# Reading an antibody interface on a TraR/DksA zinc finger protein

The target, a TraR/DksA C4-type zinc finger protein from Dasania: MMNTQDKNKLIKQIEQRVIFLKQELLANDSLSVKKQIQSDDSSANLDLTIGAPVDETVYAGHRKELAELVKSFEWLNSEDAGYCELCGNTIPVARLEVVPHSRSCIECAAKQH

The starting antibody Fv: VH: QVQLVQSGAELKKPGSSVKVSCKASGYTFTGFDINWVKQAPGQGLEWIGRIDPADDETHYNQDFKDKATLTVDKSTNTAYMELSSLRSEDTAVYYCARSVDPLISDWGQGTLVTVSS VL: DIQMTQSPSTLSASVGDRVTITCKASENIYSFLSWYQQKPGKAPKLLIYGASTLHTGVPSRFSGSGSGTDFTLTISSLQPDDFATYYCGQDLKTAITFGQGTKVEVK

Folding the sequences together gives this model.
Amino acid sequence: MMNTQDKNKLIKQIEQRVIFLKQELLANDSLSVKKQIQSDDSSANLDLTIGAPVDETVYAGHRKELAELVKSFEWLNSEDAGYCELCGNTIPVARLEVVPHSRSCIECAAKQH
Amino acid sequence: QVQLVQSGAELKKPGSSVKVSCKASGYTFTGFDINWVKQAPGQGLEWIGRIDPADDETHYNQDFKDKATLTVDKSTNTAYMELSSLRSEDTAVYYCARSVDPLISDWGQGTLVTVSS
Amino acid sequence: DIQMTQSPSTLSASVGDRVTITCKASENIYSFLSWYQQKPGKAPKLLIYGASTLHTGVPSRFSGSGSGTDFTLTISSLQPDDFATYYCGQDLKTAITFGQGTKVEVK
């Protein structure tokens, strides 16, 4: 069972991460970076996926992480806080400090590959 | 530059319906949610709902689930809100707004819908 | 739904005044609070998110503070461009909710 101090520390960490991701997503709306990449396409045969798939991949990754962090917020405020969603075993707080958007123990996460 | 351009003002009779459009540009349309917000004359802001253009998933304010229907057309980067069974209390400015899940970052110019007999 | 209550409803002020607007949430929303400015006939504009982070292009005379349930928007020295209505909004939950608004008008 997760104690109140560890829970509050994780909630604060998630809060800070969510604000950072929102700031990054708002900054990625700057078309000056995208235009700069596109204007270089005529001078070099760079990887055509750098501008488009990198931008979409970065956005998709941030949006996916945001969604998982919201679920972890809800989970931390529930009776299931700290228990792996797949197997029910206790997840070490140290793992949640590194991967706060996860609700799975390292063993179950590894099996999903 | 993010832009959300809405369709023009509508004058409607009670009992009819209206479909407001919101054309998005300057960003990847399927990467952000589109929200709709009501502002009745002299009143504050009321969230109606949102739609994820990637998979058409919708979330509605309970007060609007029988009033509003949200859709998107990915081929034209356009979001739509249909209001049904219009009544005088539906008279308002309606905004579309893009969100960074769920923080609203950008707003359309608004569409006045007037319901009058 | 999370209810957001602003005060005051209307505030009369002069250019140069320090203006303070408060917003209370009906439950803990951590720092997931945004502030919007709206001028008559215009769409709202994002000012502050994450309770205290200024959106790009917003003048530094605007600041936000608070966490949990009690939040404050401060304008350190009111300018003519700042006469407007201000809304808080919570963005913790799927169902976005707004405060009722605070109109800042010329004294």
């Amino acid at each position: 069972m997760m104690n109140t101090q560890d829970k509050n520390k994780l909630i604060k960490q998630i809060e800070q991460r969510v604000i950072f991701l929102k700031q990054e997503l708002l900054a990625n709306d700057s078309l000056s970076v995208k235009k700069q990449i596109q204007s270089d396409d005529s001078s070099a045969n760079l990887d055509l996926t750098i501008g488009a798939p990198v931008d979409e991949t970065v956005y998709a990754g941030h949006r996916k992480e945001l969604a998982e962090l919201v679920k972890s917020f809800e989970w931390l405020n529930s009776e299931d806080a700290g228990y792996c969603e797949l197997c029910g075993n206790t997840i070490p707080v140290a793992r949640l400090e590194v991967v706060p958007h996860s609700r799975s123990c390292i063993e179950c996460a590894a099996k999903q590959h | 530059q993010v832009q959300l351009v809405q369709s023009g003002a509508e004058l409607k009779k009670p009992g009819s319906s209206v479909k407001v459009s919101c054309k998005a540009s300057g960003y990847t349309f399927t990467g952000f949610d589109i929200n709709w917000v009501k502002q009745a004359p002299g009143q504050g802001l009321e969230w109606i709902g949102r739609i994820d253009p990637a998979d058409d998933e919708t979330h509605y304010n309970q007060d609007f689930k029988d009033k509003a229907t949200l859709t998107v057309d990915k081929s034209t980067n356009t979001a739509y809100m249909e209001l049904s069974s219009l009544r005088s209390e539906d008279t308002a400015v309606y905004y579309c707004a893009r969100s960074v899940d769920p923080l609203i970052s950008d707003w359309g110019q608004g569409t006045l819908v007037t319901v009058s007999s | 739904d999370i209810q957001m209550t602003q005060s005051p409803s209307t505030l009369s002020a002069s250019v140069g005044d320090r203006v303070t607007i408060t917003c209370k949430a009906s439950e803990n929303i951590y720092s997931f609070l945004s502030w919007y400015q709206q001028k008559p006939g215009k769409a709202p504009k994002l000012l502050i998110y994450g309770a205290s982070t200024l959106h790009t292009g917003v003048p530094s005379r605007f600041s936000g503070s608070g966490s949990g349930t009690d939040f404050t928007l401060t304008i350190s020295s009111l300018q003519p461009d700042d006469f407007a209505t201000y809304y808080c909004g919570q963005d913790l939950k799927t169902a976005i909710t707004f405060g009722q608004g605070t109109k800042v008008e010329v004294k």

H: and L: mark the antibody's heavy and light chains, each numbered sequentially, and unprefixed residues belong to the target. Every structure and binding verdict here came from computation, with nothing measured.

The site was helical. The heavy chain started against Asp29, Tyr59 and Arg63, the light chain against Ile11, Glu15, Val18 and Phe73, and both reached Lys22 and Leu26. Each design was compared with its parent sequence, the best one up to that point.

## The first CDR of each chain

With H:Phe32Leu + H:Ser105Ile installed, the binder was predicted to be inferior. In CDR-H1, H:Phe32 had rested against Tyr59, which leucine only grazed. H:Ile105 gained contact with Leu26, but H:Val100 lost it. Giving up the ring may have been the larger cost.

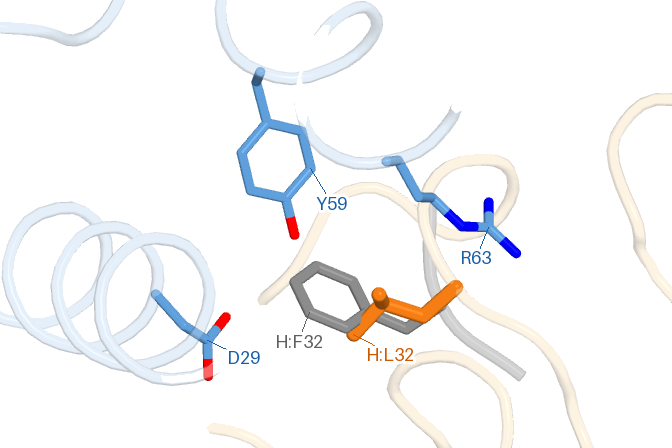
H:Phe32Leu near Asp29, Tyr59 and Arg63, with the old side chain gray, the new one orange and target residues blue. Each close-up shows one of several predicted models, with close polar atoms joined by dashes; the text counts only contacts that most of the models share.

Predicted engagement by the H:Gly26Trp + H:Asp106Arg + L:Tyr30His variant was essentially unchanged. H:Trp26 found no lasting partner, and H:Arg106 removed a like charge near Asp29 without forming a salt bridge. In CDR-L1, histidine kept Phe73 but traded tyrosine's Ile11 contact and Asn77 hydrogen bond for a bond to Glu15, where L:Ser31 lost some hold. Gains and losses may have cancelled.

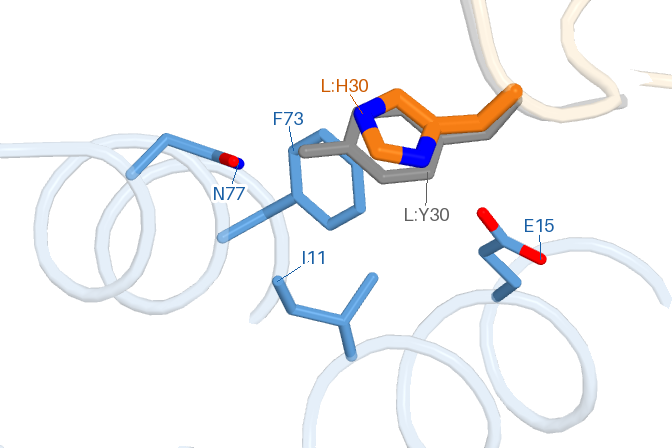
L:Tyr30His beside Ile11, Glu15, Phe73 and Asn77.

The L:Tyr30Leu + L:Asp91Asn variant's predicted affinity fell far below the parent's. No reliable pose emerged, so the new contacts were unknown. Leucine could not offer tyrosine's hydrogen bond to Asn77, nor could neutral asparagine keep CDR-L3's salt bridge to Lys22. Either loss could have mattered.

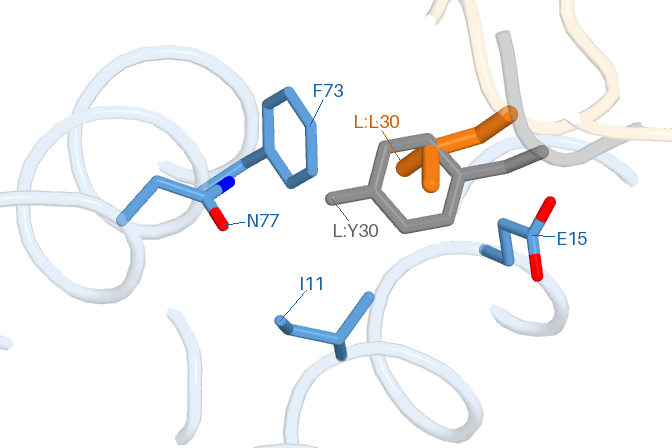
L:Tyr30Leu with Ile11, Glu15, Phe73 and Asn77.

With H:Phe32Leu + H:Leu103Asn, the modelled binder was much weaker. Leucine again failed to hold Tyr59. In CDR-H3, H:Asn103 still lay against Lys22, but a polar amide probably suited the lysine's hydrocarbon stem less well than leucine had.

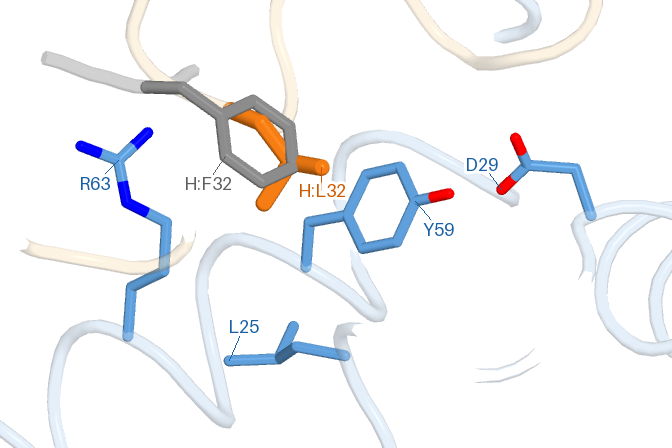
H:Phe32Leu amid Leu25, Asp29, Tyr59 and Arg63.

Computed engagement held about steady for H:Gly26Arg + H:Phe32His. The arginine merely brushed Gln36. Histidine stayed against Tyr59, hydrogen-bonded to it and reached Arg63, suggesting that even a polar ring could do phenylalanine's job here.

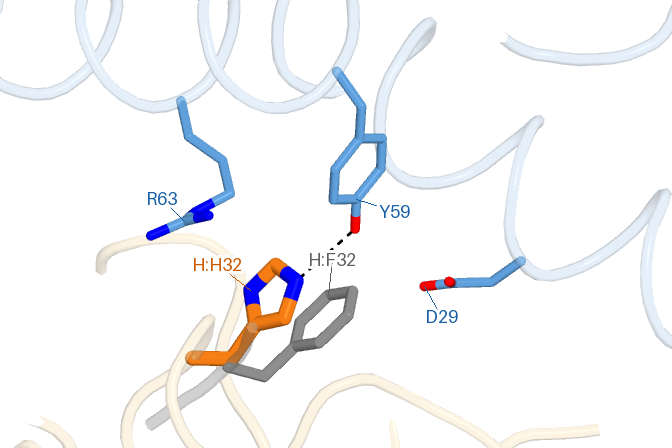
H:Phe32His near Asp29, Tyr59 and Arg63.

The L:Phe32Trp variant's predicted affinity rose above the parent's. The larger CDR-L1 ring kept Val18 and Phe73 while leaving Glu15. Elsewhere, H:Phe32 met Arg63, H:Asp101 met Leu66 and L:Thr53 met Ile19, although H:Gly31 and H:Val100 lost contacts. The benefit may have come from this resettling, since the tryptophan gained no partner itself. This became the parent sequence.

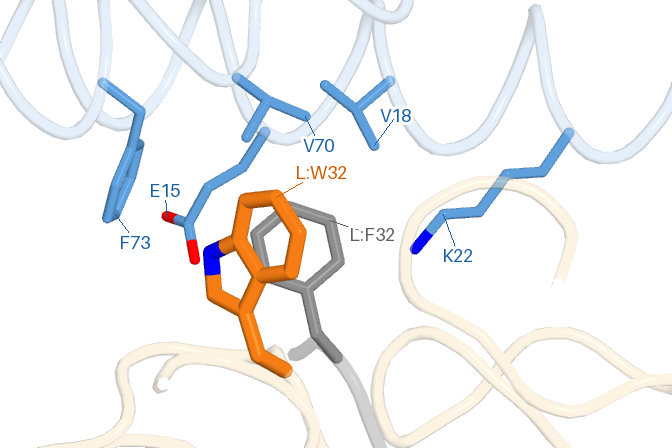
L:Phe32Trp among Glu15, Val18, Lys22, Val70 and Phe73.

With H:Gly31Trp + H:Phe32Trp added, the binder was predicted to be superior. Glycine had hardly reached Arg63, whereas H:Trp31 lay against Tyr59 and Arg63 and made a backbone hydrogen bond to the latter. H:Trp32 extended phenylalanine's reach to Leu25 and Leu66 and hydrogen-bonded to Tyr59. Broad indole rings plausibly suited this patch of leucines, tyrosine and arginine, though their separate contributions were unknown. Both were carried forward.

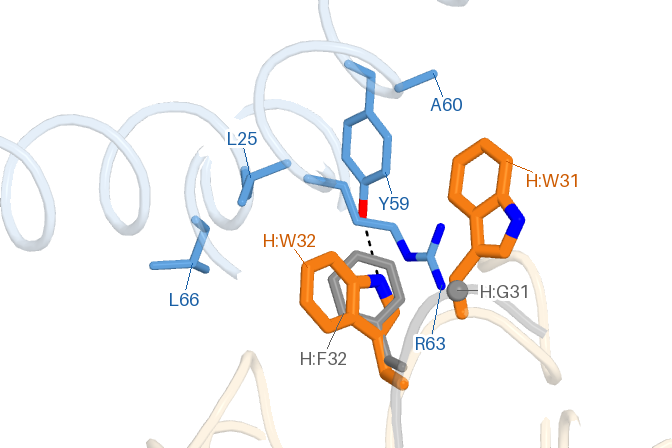
H:Gly31Trp + H:Phe32Trp with Leu25, Tyr59, Ala60, Arg63 and Leu66.

## Around CDR-L2 and the neighbouring loops

Predicted engagement dropped sharply with H:Gly26Ser + L:Tyr49Leu + L:Gly50Arg, and the model gave no trustworthy pose. The framework residue L:Tyr49 had covered Lys22, Gln23 and Leu26, while the glycines had only skimmed Asp29 and Ile19. Leucine may have covered too little, or arginine may have crowded the helix and brought positive charge near Lys22.

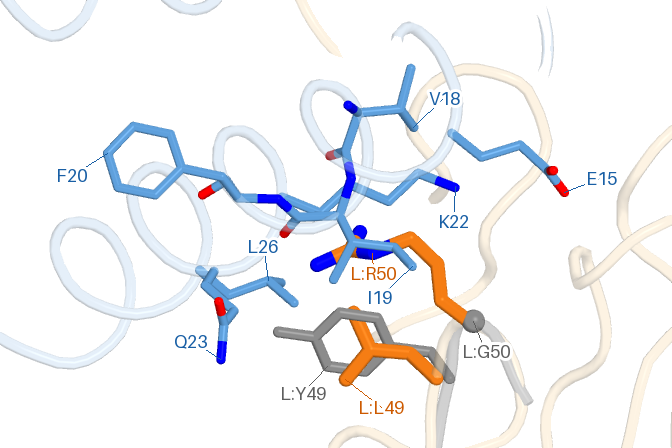
L:Tyr49Leu + L:Gly50Arg laid onto the parent's pose, near Ile19, Lys22, Gln23 and Leu26.

The L:Tyr30Ser + L:Tyr49Leu + L:Thr53Val variant's computed affinity sank far below the parent's. Serine bonded to Glu15 and kept Phe73 but gave up Ile11 and Asn77. L:Leu49 scarcely reached Lys22 and Gln23 and missed Leu26, while H:Trp32 slipped off Arg63 and Leu66. L:Val53 kept threonine's partners, so the missing tyrosines were the likelier causes.

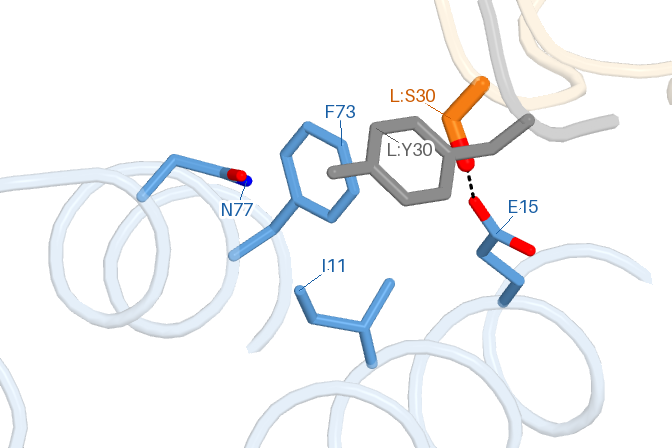
L:Tyr30Ser beside Ile11, Glu15, Phe73 and Asn77.

With H:Trp31His + H:Trp32Phe + H:Val100Ile, the binder was predicted to be far inferior. Histidine made hydrogen bonds to Glu56, Tyr59 and Arg63, but phenylalanine met Asp29 instead of the patch around Tyr59. H:Ile100 kept Leu25 and lost Leu26. The added polar contacts apparently could not replace the buried nonpolar surface.

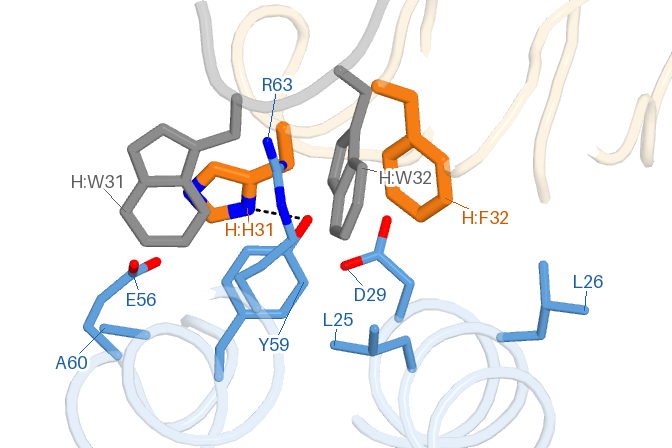
H:Trp31His + H:Trp32Phe near Leu25, Asp29, Glu56, Tyr59 and Arg63.

Modelled engagement by the L:His55Gln variant stayed about the same. Histidine had leaned on Leu26, and glutamine made only glancing contact, so this CDR-L2 interaction seemed to contribute little.

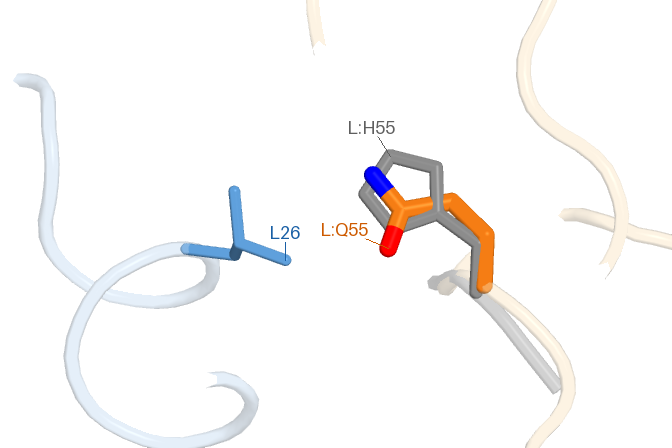
L:His55Gln next to Leu26.

## The third CDRs and their surroundings

The H:Leu103Glu + L:Tyr30Ser + L:Ser31Asn variant's predicted affinity slipped below the parent's. Glutamate formed a salt bridge with Lys22, and L:Asn31 bonded to Glu15's backbone, but L:Ser30 again lacked Ile11 and Asn77. The pose shifted, and H:Trp32 lost its hydrogen bond to Tyr59. The new charge pairing evidently did not offset these changes.

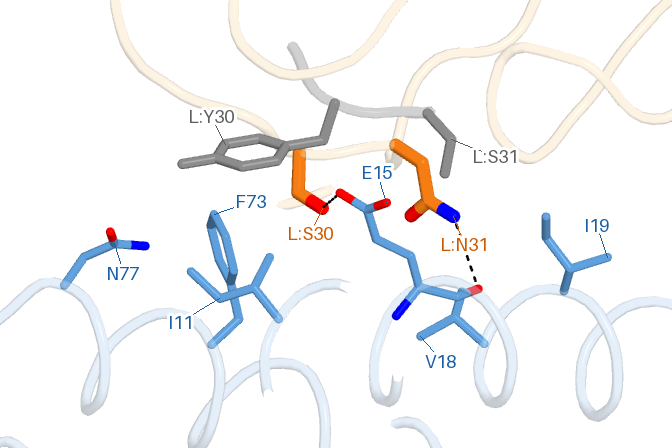
L:Tyr30Ser + L:Ser31Asn with Ile11, Glu15, Val18, Phe73 and Asn77.

With H:Pro102Leu + L:Trp32Phe + L:Leu92Arg, the modelled binder was stronger. In CDR-L3, arginine kept leucine's contact with Phe73 and added a salt bridge to Glu74, a natural fit for a long stem with a charged tip. The restored L:Phe32 regained Glu15. H:Leu102 had no steady partner, but H:Asp101 and L:Asp91 both gained salt bridges to Lys22, perhaps through loop adjustment. No mutation could be credited alone, and all three entered the parent sequence.

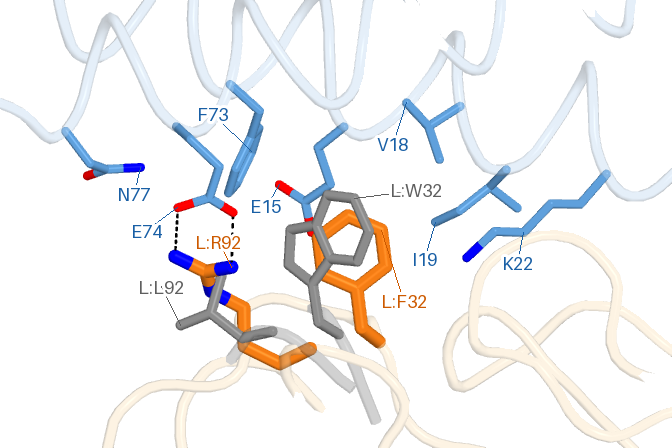
L:Trp32Phe + L:Leu92Arg near Glu15, Val18, Phe73 and Glu74.

Predicted engagement waned with H:Arg98Ser + H:Ser105Gln. Serine removed CDR-H3's salt bridge to Asp29. Glutamine reached Leu26 more fully than H:Ser105 had, and nearby residues gained contacts, but H:Trp32 left Leu66. The lost charge pair was the simplest explanation.

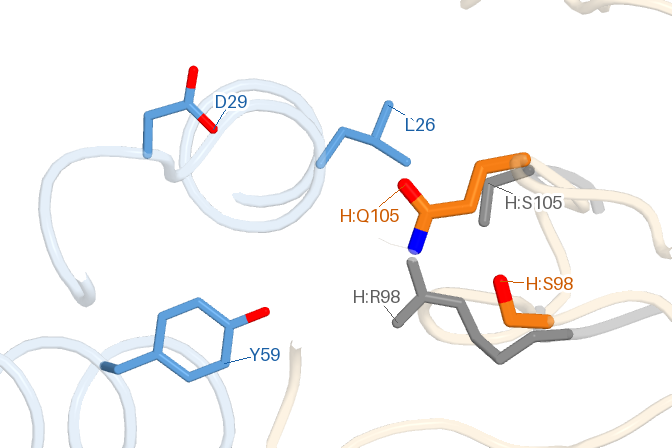
H:Arg98Ser + H:Ser105Gln with Leu26, Asp29 and Tyr59.

The H:Trp32Asp + L:Tyr30Lys variant's expected affinity fell well below the parent's, a large loss. Aspartate paired with Arg63 but abandoned Leu25, Tyr59 and Leu66. Lysine lay along Glu15 and Phe73 without a salt bridge and lost Ile11 and Asn77. Charge seemed a poor substitute for these aromatic surfaces.

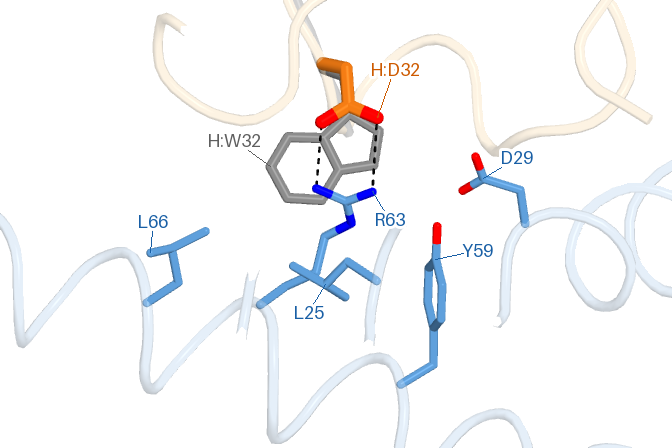
H:Trp32Asp amid Leu25, Asp29, Tyr59, Arg63 and Leu66.

With H:Tyr27Met + L:Phe32Ile + L:Arg92Gly installed, the binder was predicted to be much poorer. Methionine lost tyrosine's faint contacts around Asp29. Isoleucine met Ile19 instead of Glu15, Val18 and Phe73, and glycine surrendered both Phe73 and Glu74. Uncovering Phe73 from both sides probably hurt, and the CDR-H1 tryptophans lost some of their contacts too.

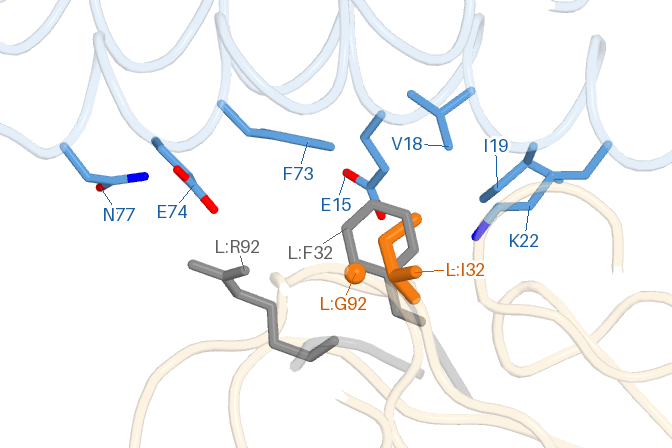
L:Phe32Ile + L:Arg92Gly near Glu15, Val18, Ile19, Phe73 and Glu74.

## What the target wants

The best design overall: VH: QVQLVQSGAELKKPGSSVKVSCKASGYTFTWWDINWVKQAPGQGLEWIGRIDPADDETHYNQDFKDKATLTVDKSTNTAYMELSSLRSEDTAVYYCARSVDLLISDWGQGTLVTVSS VL: DIQMTQSPSTLSASVGDRVTITCKASENIYSFLSWYQQKPGKAPKLLIYGASTLHTGVPSRFSGSGSGTDFTLTISSLQPDDFATYYCGQDRKTAITFGQGTKVEVK

It differed from the start by H:Gly31Trp + H:Phe32Trp + H:Pro102Leu + L:Leu92Arg. Its predicted binding was far better, with a confidently modelled interface.

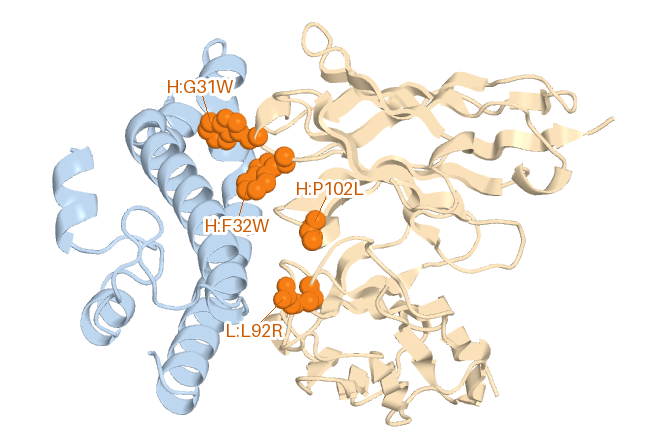
The final complex, with the target pale blue, the binder pale orange and side chains that differ from the start as orange spheres.

The predictions favored aromatic cover across the site. Tryptophans at H:31 and H:32 together served Leu25, Tyr59, Arg63 and Leu66, and L:Tyr49 spanned Lys22, Gln23 and Leu26. Around Phe73, they favored phenylalanine or tryptophan at L:32 and tyrosine at L:30, where histidine also appeared tolerable.

They also favored complementary charges alongside that cover: H:Arg98 for Asp29, L:Arg92 for Glu74, and H:Asp101 and L:Asp91 for Lys22, with H:Leu103 against the same lysine. L:55 accepted glutamine, and H:26 appeared to tolerate bulky side chains.

The main thing to avoid was swapping the central rings for aliphatic, small polar or charged residues, even when a new hydrogen bond or salt bridge appeared. Most mutations came in groups, so these patterns were firmer than the verdict on any single residue.